The target is pantothenate kinase from the Terrabacteria group.

Target sequence: MRDNNPVSTTDASSPTPSTASSGTTPNVGWRANPSPYARFDRHEWDALTDRTPLPLTQEDIDQIASLGDPIDMTEVDTIYRPLSALLQLYIDGRRRISAERHAFLGESDAHSTPFVIGIAGSVAVGKSTVARLLQLLLSRWDSTPRVDLVTTDGFLYPNRILQERSLIARKGFPESYDRTALISFLASVKAGNPHAKAPVYSHVTYDIVPDTYIDVDRPDILIVEGLNVLQPPRSAPGSISVAVSDYFDFSIYVDADEKHIEQWYVERFLKLRATAFTREDSFFKTYASLTDTEAVSTAHMVWNAINLPNLRENIQPTRERATLIFTKGADHRVESLAIRKD

Starting binder sequence: MSKEDEEFFKVLIRLMRNMREESDDDDDDDDEDTQDALTKLYTLLLKLAQGDDTDEAEKQAKEIVENYDDDAKELVEKLIKLVKSGNIIFFFFI

Structure prediction before any mutation:
Amino acid sequence: MRDNNPVSTTDASSPTPSTASSGTTPNVGWRANPSPYARFDRHEWDALTDRTPLPLTQEDIDQIASLGDPIDMTEVDTIYRPLSALLQLYIDGRRRISAERHAFLGESDAHSTPFVIGIAGSVAVGKSTVARLLQLLLSRWDSTPRVDLVTTDGFLYPNRILQERSLIARKGFPESYDRTALISFLASVKAGNPHAKAPVYSHVTYDIVPDTYIDVDRPDILIVEGLNVLQPPRSAPGSISVAVSDYFDFSIYVDADEKHIEQWYVERFLKLRATAFTREDSFFKTYASLTDTEAVSTAHMVWNAINLPNLRENIQPTRERATLIFTKGADHRVESLAIRKD
Amino acid sequence: MSKEDEEFFKVLIRLMRNMREESDDDDDDDDEDTQDALTKLYTLLLKLAQGDDTDEAEKQAKEIVENYDDDAKELVEKLIKLVKSGNIIFFFFI
């Protein structure tokens, strides 16, 4: 049973079913709910899972968790297993409609084009971990063995171009991306073309990796993960009128309280100081020598001066463009989900 | 990383140390005030790097440390000079 919660900048009210003691809006059915989103708390979402075995091992999860935010098998089973099953319903439906359209339109040589999933959210919110976990889970379904993952970081302009345009201080903001190249890449994938190429960014060298590409060759699913993938079309004269998200068949916004994300950003900075920043080829190797106090202060400074304004101005305002909104609590666990009605 | 990026980083860290040493040791609010000042300063340096409102951004950056000692003021002047050289890439995106 879902809260009667109109479109809001806050998480859904507690859907406590036991009583109205929480002081929230009484649970209402789908039909009486005026929001375009159906909302589930963690418990309600977990209850949607049938007894279908989880297709992952602890070793699979350990590989993903060692690269980013913490994930345990309980979180995978509670949140991501039901999500992967739901995504299969979307994919199957899309394929059925595509086959019927091909027959109606007389397209005898046609095949279904890749299903594209967009994943958006703030720096440090865990969208990359969500993307990698979904890639693995979805690849374990017989219907979708080939799942590719591309980050939009590869579509940043190279540092040389950002400097020429006085945009180096805006890296990560919408204007720092080659939006035309990103749209062209997605158009090629959705056209069913083979060998669509995505450029690659290195967080170690802090720049585009020259002459290096991810080859996207007619996968079953393409996951596109990025800060700004839900940005609306630009309205300025002469701009491209198509939004990146016009190519998504499904989209996810990973949300959390700003203060939780700030703390996670600090934790990620400290982890990078102890690992990636110690590499000889790291652009940030001088950060490796910071004391704990200096590193924490630097991380807060950078978060508040750059990443928080980007979140508030460019990322969070796009949240309600997503098909599905994840809301994470302080412990990285997904506390609630909102999915668009039809 | 360029020599200018390394110098920018070193000067920034020296400034952070100086501002914390000058803050009132007895007040937790002083630690938050110092962190807020550092964040505002970094924001103004970003504006300088973008070339927007540079005279105003430079003025406000100097005002952040006007009540600090001469060492802090000198360090801010160095940061401004380095940013205005146009060669600083060292801003963030981690």
């Amino acid at each position: 049973m879902r809260d009667n919660n109109p479109v809001s900048t806050t998480d859904a009210s507690s859907p406590t079913p036991s009583t109205a003691s929480s002081g929230t809006t009484p649970n209402v059915g789908w039909r009486a709910n005026p929001s375009p989103y159906a909302r589930f708390d963690r418990h309600e979402w977990d209850a949607l899972t049938d007894r279908t075995p989880l297709p992952l091992t602890q070793e699979d999860i350990d590989q993903i968790a060692s690269l980013g935010d913490p994930i345990d098998m309980t979180e995978v089973d509670t949140i991501y297993r039901p999500l992967s099953a739901l995504l299969q319903l979307y994919i199957d439906g899309r394929r059925r409609i595509s086959a019927e359209r091909h027959a109606f339109l007389g397209e005898s040589d046609a095949h279904s084009t890749p299903f594209v999933i967009g994943i958006a959210g703030s720096v440090a919110v865990g969208k990359s971990t969500v993307a990698r976990l979904l890639q693995l889970l979805l690849s374990r379904w017989d219907s979708t063995p080939r799942v590719d993952l591309v980050t939009t970081d590869g579509f940043l302009y190279p540092n040389r171009i950002l400097q020429e345009r006085s945009l180096i201080a805006r890296k990560g903001f919408p204007e720092s991306y080659d939006r035309t190249a990103l749209i062209s890449f997605l158009a090629s994938v959705k056209a069913g073309n083979p060998h669509a190429k995505a450029p690659v960014y290195s967080h170690v060298t802090y720049d585009i990796v020259p002459d290096t590409y991810i080859d996207v060759d007619r996968p079953d699913i393409l996951i596109v993960e990025g800060l700004n993938v839900l940005q609306p079309p630009r309205s300025a004269p002469g701009s491209i009128s198509v939004a990146v998200s016009d190519y998504f068949d499904f989209s996810i916004y990973v949300d959390a309280d700003e203060k939780h994300i700030e703390q996670w950003y600090v934790e990620r900075f400290l982890k990078l100081r102890a690992t990636a920043f110690t590499r000889e080829d790291s652009f940030f190797k001088t950060y490796a020598s910071l004391t704990d106090t200096e590193a924490v202060s630097t991380a807060h400074m950078v978060w508040n001066a750059i990443n928080l304004p980007n979140l508030r101005e460019n990322i969070q305002p796009t949240r309600e463009r997503a098909t599905l909104i994840f809301t994470k609590g302080a412990d990285h666990r997904v506390e609630s989900l909102a999915i668009r009605k039809d | 990383m360029s020599k200018e990026d390394e110098e920018f980083f070193k000067v920034l860290i020296r400034l952070m140390r100086n501002m914390r040493e000058e803050s009132d040791d007895d007040d937790d609010d002083d630690d938050e005030d110092t962190q807020d000042a550092l964040t505002k300063l970094y924001t103004l340096l970003l504006k300088l790097a973008q070339g927007d409102d540079t005279d105003e951004a430079e003025k406000q950056a100097k005002e952040i440390v006007e009540n600090y000692d001469d060492d802090a003021k000198e360090l801010v002047e160095k940061l401004i000079k380095l940013v205005k050289s146009g060669n600083i890439i060292f801003f963030f995106f981690i």

All structures and outcomes described here were computed, and none was measured.

## Variant 1: Y42V/F90W/F93K

Binder Tyr42, in helix 2, rested on target Met301, Val302, Ala305 and Ile306. In the binder's C-terminal tail, Phe90 touched target Phe283, Phe284 and Tyr287, and Phe93 touched target Leu156, Lys171, Gly172 and Leu227. What Y42V/F90W/F93K did to predicted binding, relative to the starting design, was reduce it.

Val42 reached only target Met301 and Ala305, and Trp90 exchanged its packing for a backbone hydrogen bond to target Tyr287. Lys93 formed a salt bridge with target Asp153, which perhaps could not repay the lost hydrophobic contact.

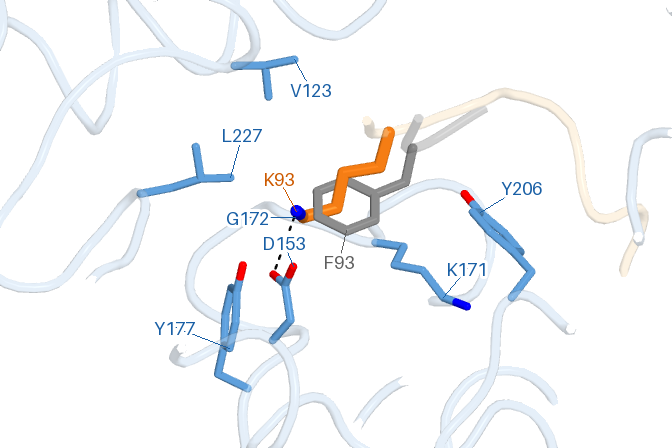
F93K (old side chain gray, new orange) with target Asp153, Lys171, Gly172 and Leu227 (blue). The close-ups each come from a single predicted structure, whose polar contacts are dashed; the text counts only contacts that most of the models share.

## Variant 2: R17L/L46H/F90R

Binder Arg17 formed a salt bridge with target Glu294, Leu46 touched target Ala169, Ala305 and Ile306, and Phe90 lay on the target's aromatic patch around Phe284. The computed result for R17L/L46H/F90R was weaker binding.

Leu17 lost the salt bridge. His46 hydrogen-bonded to the backbone of target Ala169 but left Ala305, while Arg90 bonded to target Thr286 but left Tyr287. The new bonds may not have covered the cost of placing polar groups against nonpolar surfaces.

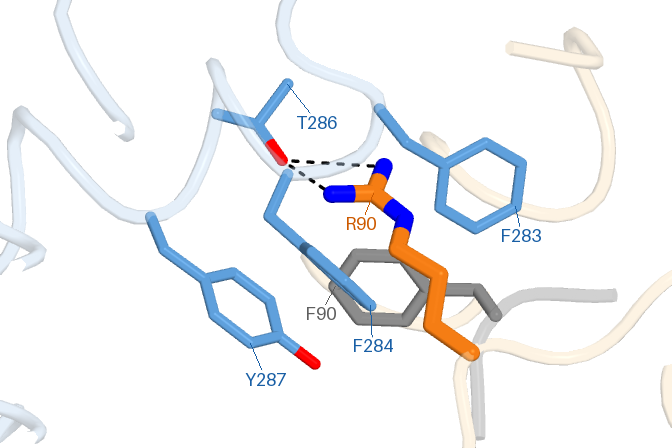
F90R with target Phe283, Phe284, Thr286 and Tyr287.

## Variant 3: F9Y/R17N/F91Y

Binder Phe9 touched target Thr286, Tyr287 and Leu290, Arg17 paired with target Glu294, and Phe91 grazed target Tyr206. With F9Y/R17N/F91Y, predicted affinity was neither clearly raised nor lowered.

Tyr9 kept only target Tyr287, and Tyr91 made glancing contacts. Asn17 hydrogen-bonded to target Glu294, suggesting that a neutral donor could stand in for the charge.

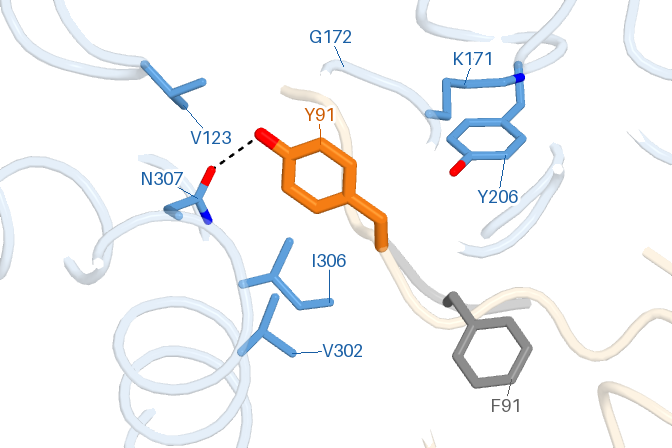
F91Y with target Tyr206, Val302 and Ile306.

## Variant 4: R20S/Q35H/T39E

Binder Arg20 and Gln35 both hydrogen-bonded to target Ser297, and Thr39 sat against target Asn304 and Ala305. What R20S/Q35H/T39E did to modelled binding was reduce it sharply.

Ser20 had no stable partner, and His35 kept a bond to target Ser297 but lost the one to its backbone. Glu39 bonded to target Asn304 while bringing a charge beside nonpolar Met301. Either the thinner hydrogen-bond network or that charge could have been costly.

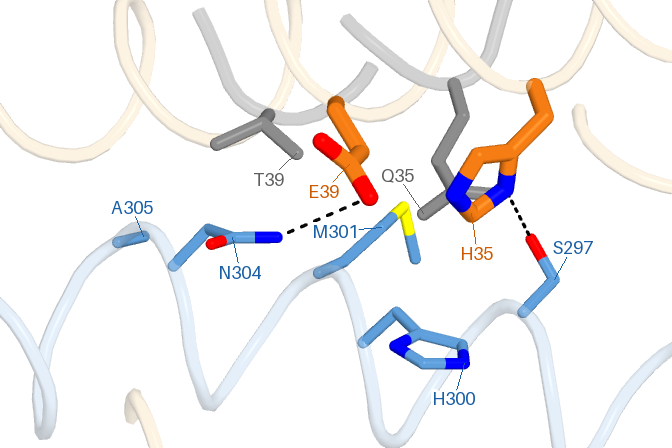
Q35H/T39E with target Ser297, His300, Met301 and Asn304.

## Variant 5: M1F/L38R/F92Y

Binder Met1 touched target Phe283 and Thr286, Leu38 brushed target Ser297 and Met301, and Phe92 lay against target Lys171, Val302 and Ile306. Computed binding for M1F/L38R/F92Y was essentially unaltered.

Phe1 kept target Phe283, Arg38 leaned on target Met301, and Tyr92 hydrogen-bonded to the target backbone at Lys171 and Gly172. Binder Arg20 and Gln35 lost bonds to target Ser297, so gains and losses may have cancelled.

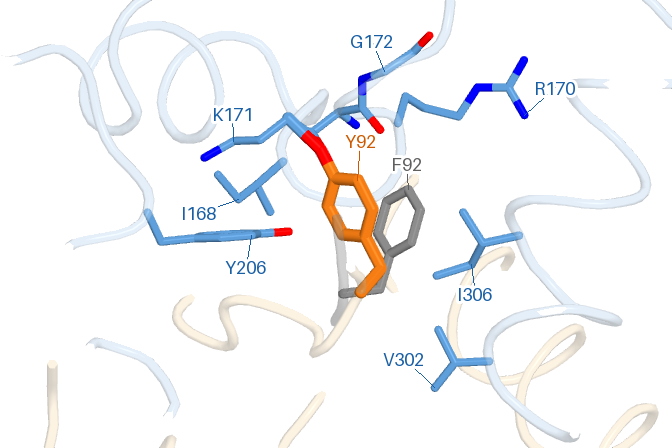
F92Y with target Lys171, Gly172, Tyr206 and Ile306.

## Variant 6: F9M/I88V/I94M

Binder Phe9 lay on target Thr286, Tyr287 and Leu290, Ile88 grazed target Ile168, and Ile94 touched target Leu272, Phe277 and Phe284. With F9M/I88V/I94M, predicted affinity was raised, and this variant replaced the starting design as the running best.

Met9 exchanged target Leu290 for Phe284, Met94 touched target His203 and Leu272, and Val88 stayed peripheral. Binder Asp5, Ile13 and Arg17 gained packing along helix 1. Flexible methionines may have fitted the aromatic surface better, although no substitution was tested alone.

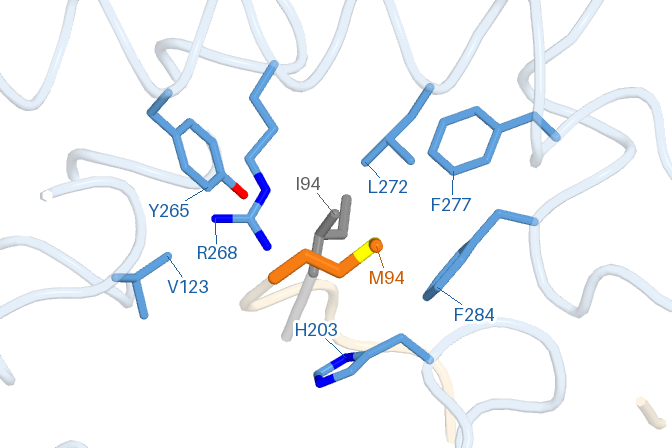
I94M with target His203, Leu272, Phe277 and Phe284.

## Variant 7: D5L/E6S/M9Y

Binder Asp5 touched target Phe283, Glu6 skimmed target Thr286, and Met9 met target Phe284, Thr286 and Tyr287. What D5L/E6S/M9Y did to predicted binding, relative to the running best, was reduce it greatly.

Leu5 and Ser6 kept the same partners, while Tyr9 missed target Phe284. These small changes did not explain so large a drop, especially as Tyr9 had been tolerated in variant 3. Removing two negative charges may have contributed.

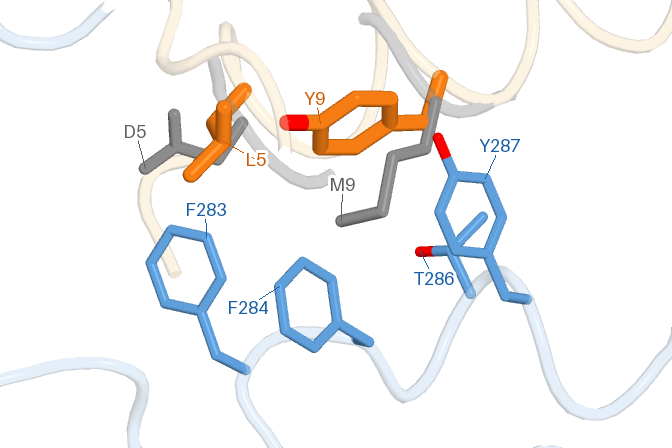
D5L/M9Y with target Phe283, Phe284, Thr286 and Tyr287.

## Variant 8: I89V/F92L/F93Y

The tail sat differently in the running best: binder Ile89 touched target Asn159, Ile168 and Phe283, Phe92 met target Phe269, Phe277, Phe284 and Val302, and Phe93 touched target Gly172. The computed result for I89V/F92L/F93Y was roughly unaltered binding.

Val89 exchanged target Asn159 for Tyr206. Leu92 moved toward target Lys171 and Ile306 and made backbone hydrogen bonds, while Tyr93 added target Val123, Lys171 and His203. The tail apparently had several comparable arrangements.

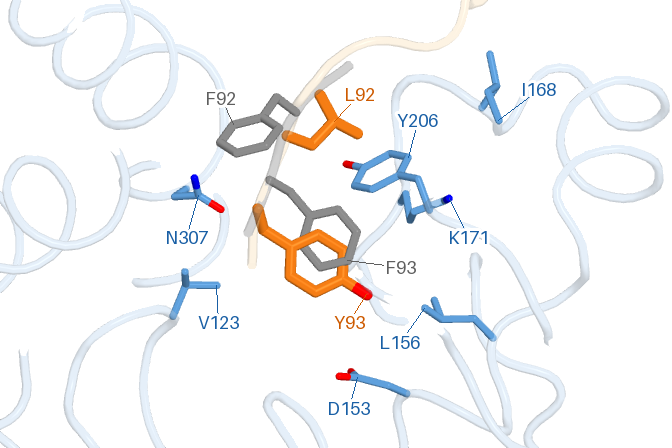
F92L/F93Y with target Val123, Lys171, Tyr206 and Asn307.

## Variant 9: R20F/F90A/F92N

Binder Arg20 hydrogen-bonded to target Ser297, Phe90 now lacked a stable partner, and Phe92 occupied the target's aromatic cluster around Phe269. With R20F/F90A/F92N, modelled affinity was raised, and this variant became the running best.

Phe20 rested on target Ser297, and Ala90 on target Phe283. Asn92 hydrogen-bonded to target Asn307 and the Lys171 backbone, and through its own backbone to target Tyr206. Binder Phe93 took over the cluster, touching target Tyr265, Phe269, Phe284 and Val302. A polar anchor beside an aromatic one plausibly suited this site, but the gain belonged to the substitutions jointly.

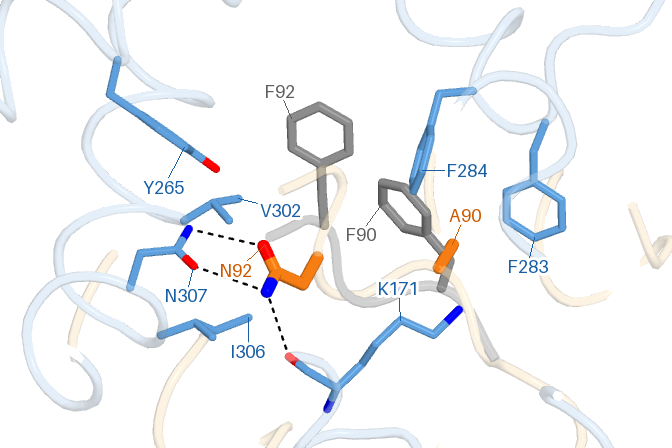
F90A/F92N with target Lys171, Phe283, Ile306 and Asn307.

## Variant 10: Y42F/Q50I/F93P

Binder Tyr42 touched target Met301, Val302 and Ala305, Gln50 touched target Ala169 and Arg170, and Phe93 sat in the aromatic cluster. What Y42F/Q50I/F93P did to predicted binding was reduce it.

Phe42 added target Ile306, and Ile50 kept only target Arg170. Pro93 touched target Phe277 and Phe284, with a backbone bond to His203. Binder Thr39 and Leu46 also lost contacts, so helix 2 may have been seated less well.

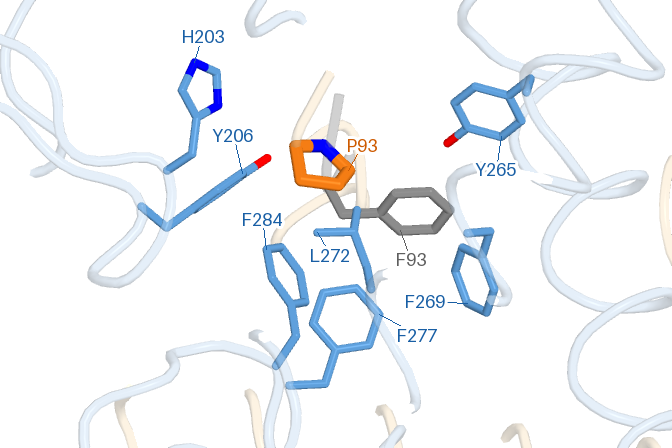
F93P with target His203, Phe269, Phe277 and Phe284.

## Variant 11: M1P/T39I/F93P

Binder Met1 touched target Phe283 and Lys285, Thr39 touched target Asn304 and Ala305, and Phe93 lay in the cluster. Computed binding for M1P/T39I/F93P was about the same.

Pro1 kept target Phe283, and Ile39 kept target Asn304. This time Pro93 reached target Phe269, Phe277, Phe284 and Val302, suggesting that proline could serve here and did not by itself account for the previous loss.

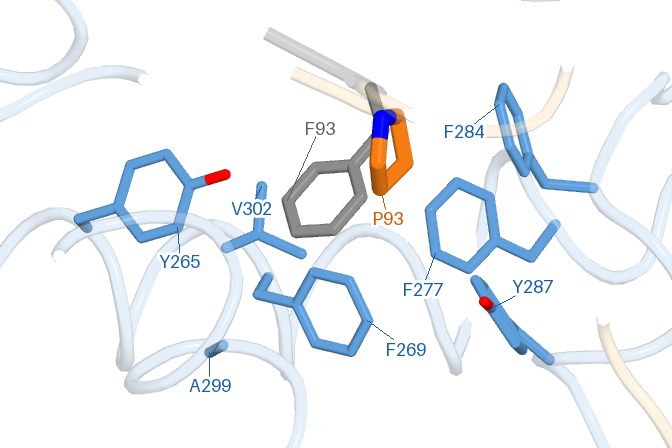
F93P with target Phe269, Phe277, Phe284 and Val302.

## Variant 12: M16Y/L46I/F91V

Binder Met16 touched target Glu294 and Ser297, Leu46 bridged target Ala169, Ala305 and Ile306, and Phe91 covered target Ile168 and Ala169. With M16Y/L46I/F91V, expected affinity was lowered.

Tyr16 packed more widely and hydrogen-bonded to target Thr298, but Ile46 kept only target Ile306 and Val91 scarcely reached the target. The β-branched side chains probably lacked the shape or reach of those they replaced.

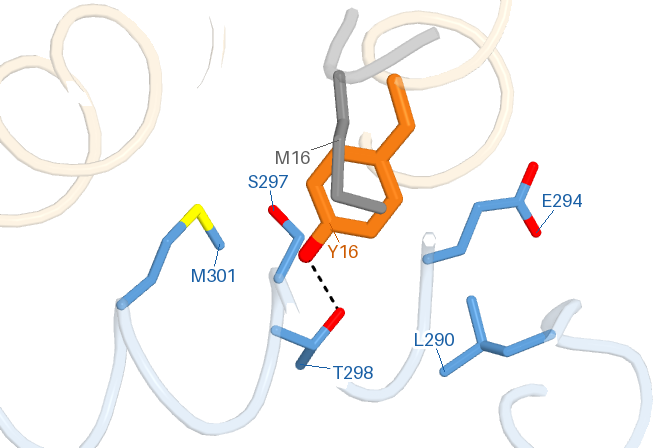
M16Y with target Leu290, Glu294, Thr298 and Met301.

## Variant 13: Q50E/N87K/I89S

Binder Gln50 touched target Ala169 and Arg170, Asn87 grazed target Gln163, and Ile89 nestled among target Asn159, Gln163, Ile168, Tyr206 and Phe283. What Q50E/N87K/I89S did to predicted binding was essentially nothing.

Glu50 kept target Arg170, Lys87 remained marginal, and Ser89 retained only target Ile168. New contacts from binder Phe93 to target Tyr206 and Phe277 may have compensated.

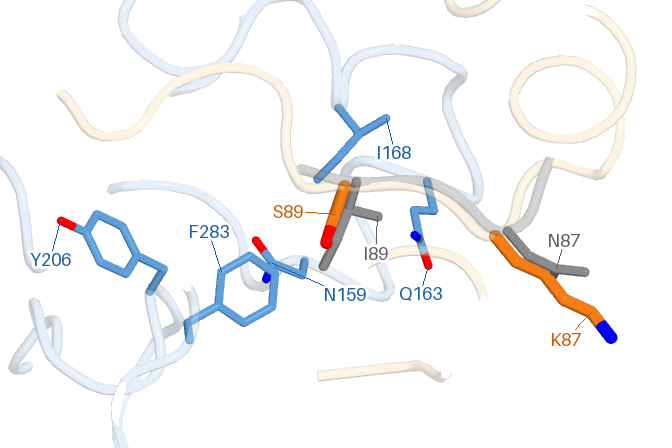
N87K/I89S with target Asn159, Gln163, Ile168, Tyr206 and Phe283.

## Variant 14: M1A/M16Q/T54V

Binder Met1 touched target Phe283 and Lys285, Met16 touched target Glu294 and Ser297, and Thr54 had no lasting target contact. The computed result for M1A/M16Q/T54V was essentially unaltered binding.

Ala1 kept target Phe283, and Val54 stayed uninvolved. Gln16 hydrogen-bonded to target Ser297 and the Glu294 backbone, apparently an even trade for methionine's packing on this polar patch.

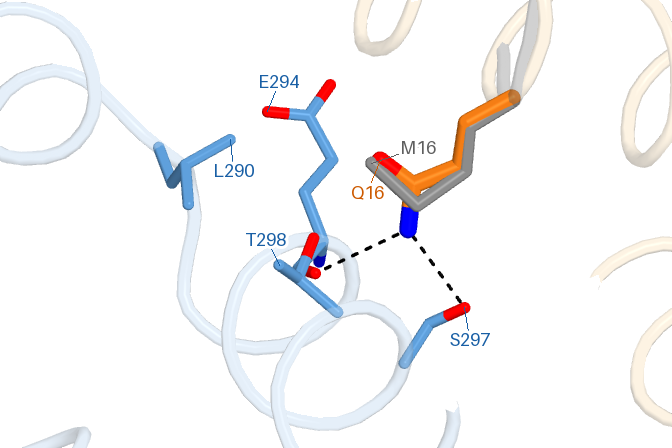
M16Q with target Leu290, Glu294, Ser297 and Thr298.

## The resulting design

Variant 9 was predicted to be the best overall, combining F9M/I88V/I94M with R20F/F90A/F92N.

Final binder sequence: MSKEDEEFMKVLIRLMRNMFEESDDDDDDDDEDTQDALTKLYTLLLKLAQGDDTDEAEKQAKEIVENYDDDAKELVEKLIKLVKSGNVIAFNFM

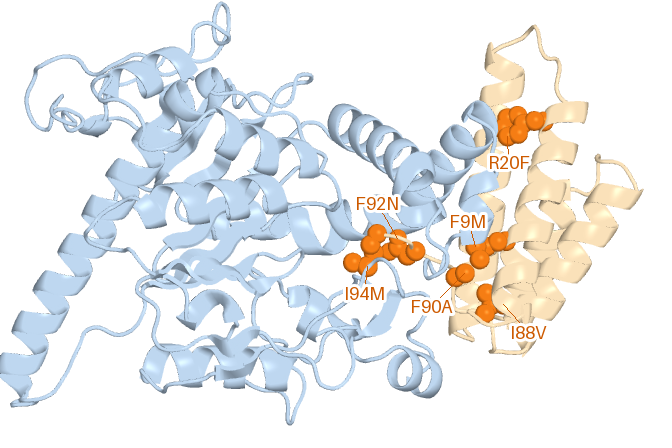
The final complex, with the target pale blue, the binder pale orange and the side chains that differ from the start as orange spheres.

## What the target wants

Because substitutions came in groups, these preferences are inferences. On binder helix 1, the predictions favored flexible, nonpolar Met9 against target Phe284 and Tyr287, and a hydrogen-bond donor at position 17 for target Glu294. On helix 2, they favored Gln35 bonding to target Ser297, with Tyr42 and Leu46 covering the target's nonpolar patch of Met301, Val302, Ala305 and Ile306. In the tail, they favored small Ala90, polar Asn92 facing target Lys171 and Asn307, a nonpolar ring at position 93 in the aromatic cluster, and Met94. Binder positions 1 and 89 tolerated varied side chains.

The predictions disfavored every variant that replaced binder Tyr42 or Leu46, and new hydrogen bonds or salt bridges did not reliably make up for lost packing. The changes to avoid most were the combination that weakened the bonds to target Ser297 while charging binder position 39, and the one that removed binder Asp5, Glu6 and Met9 together.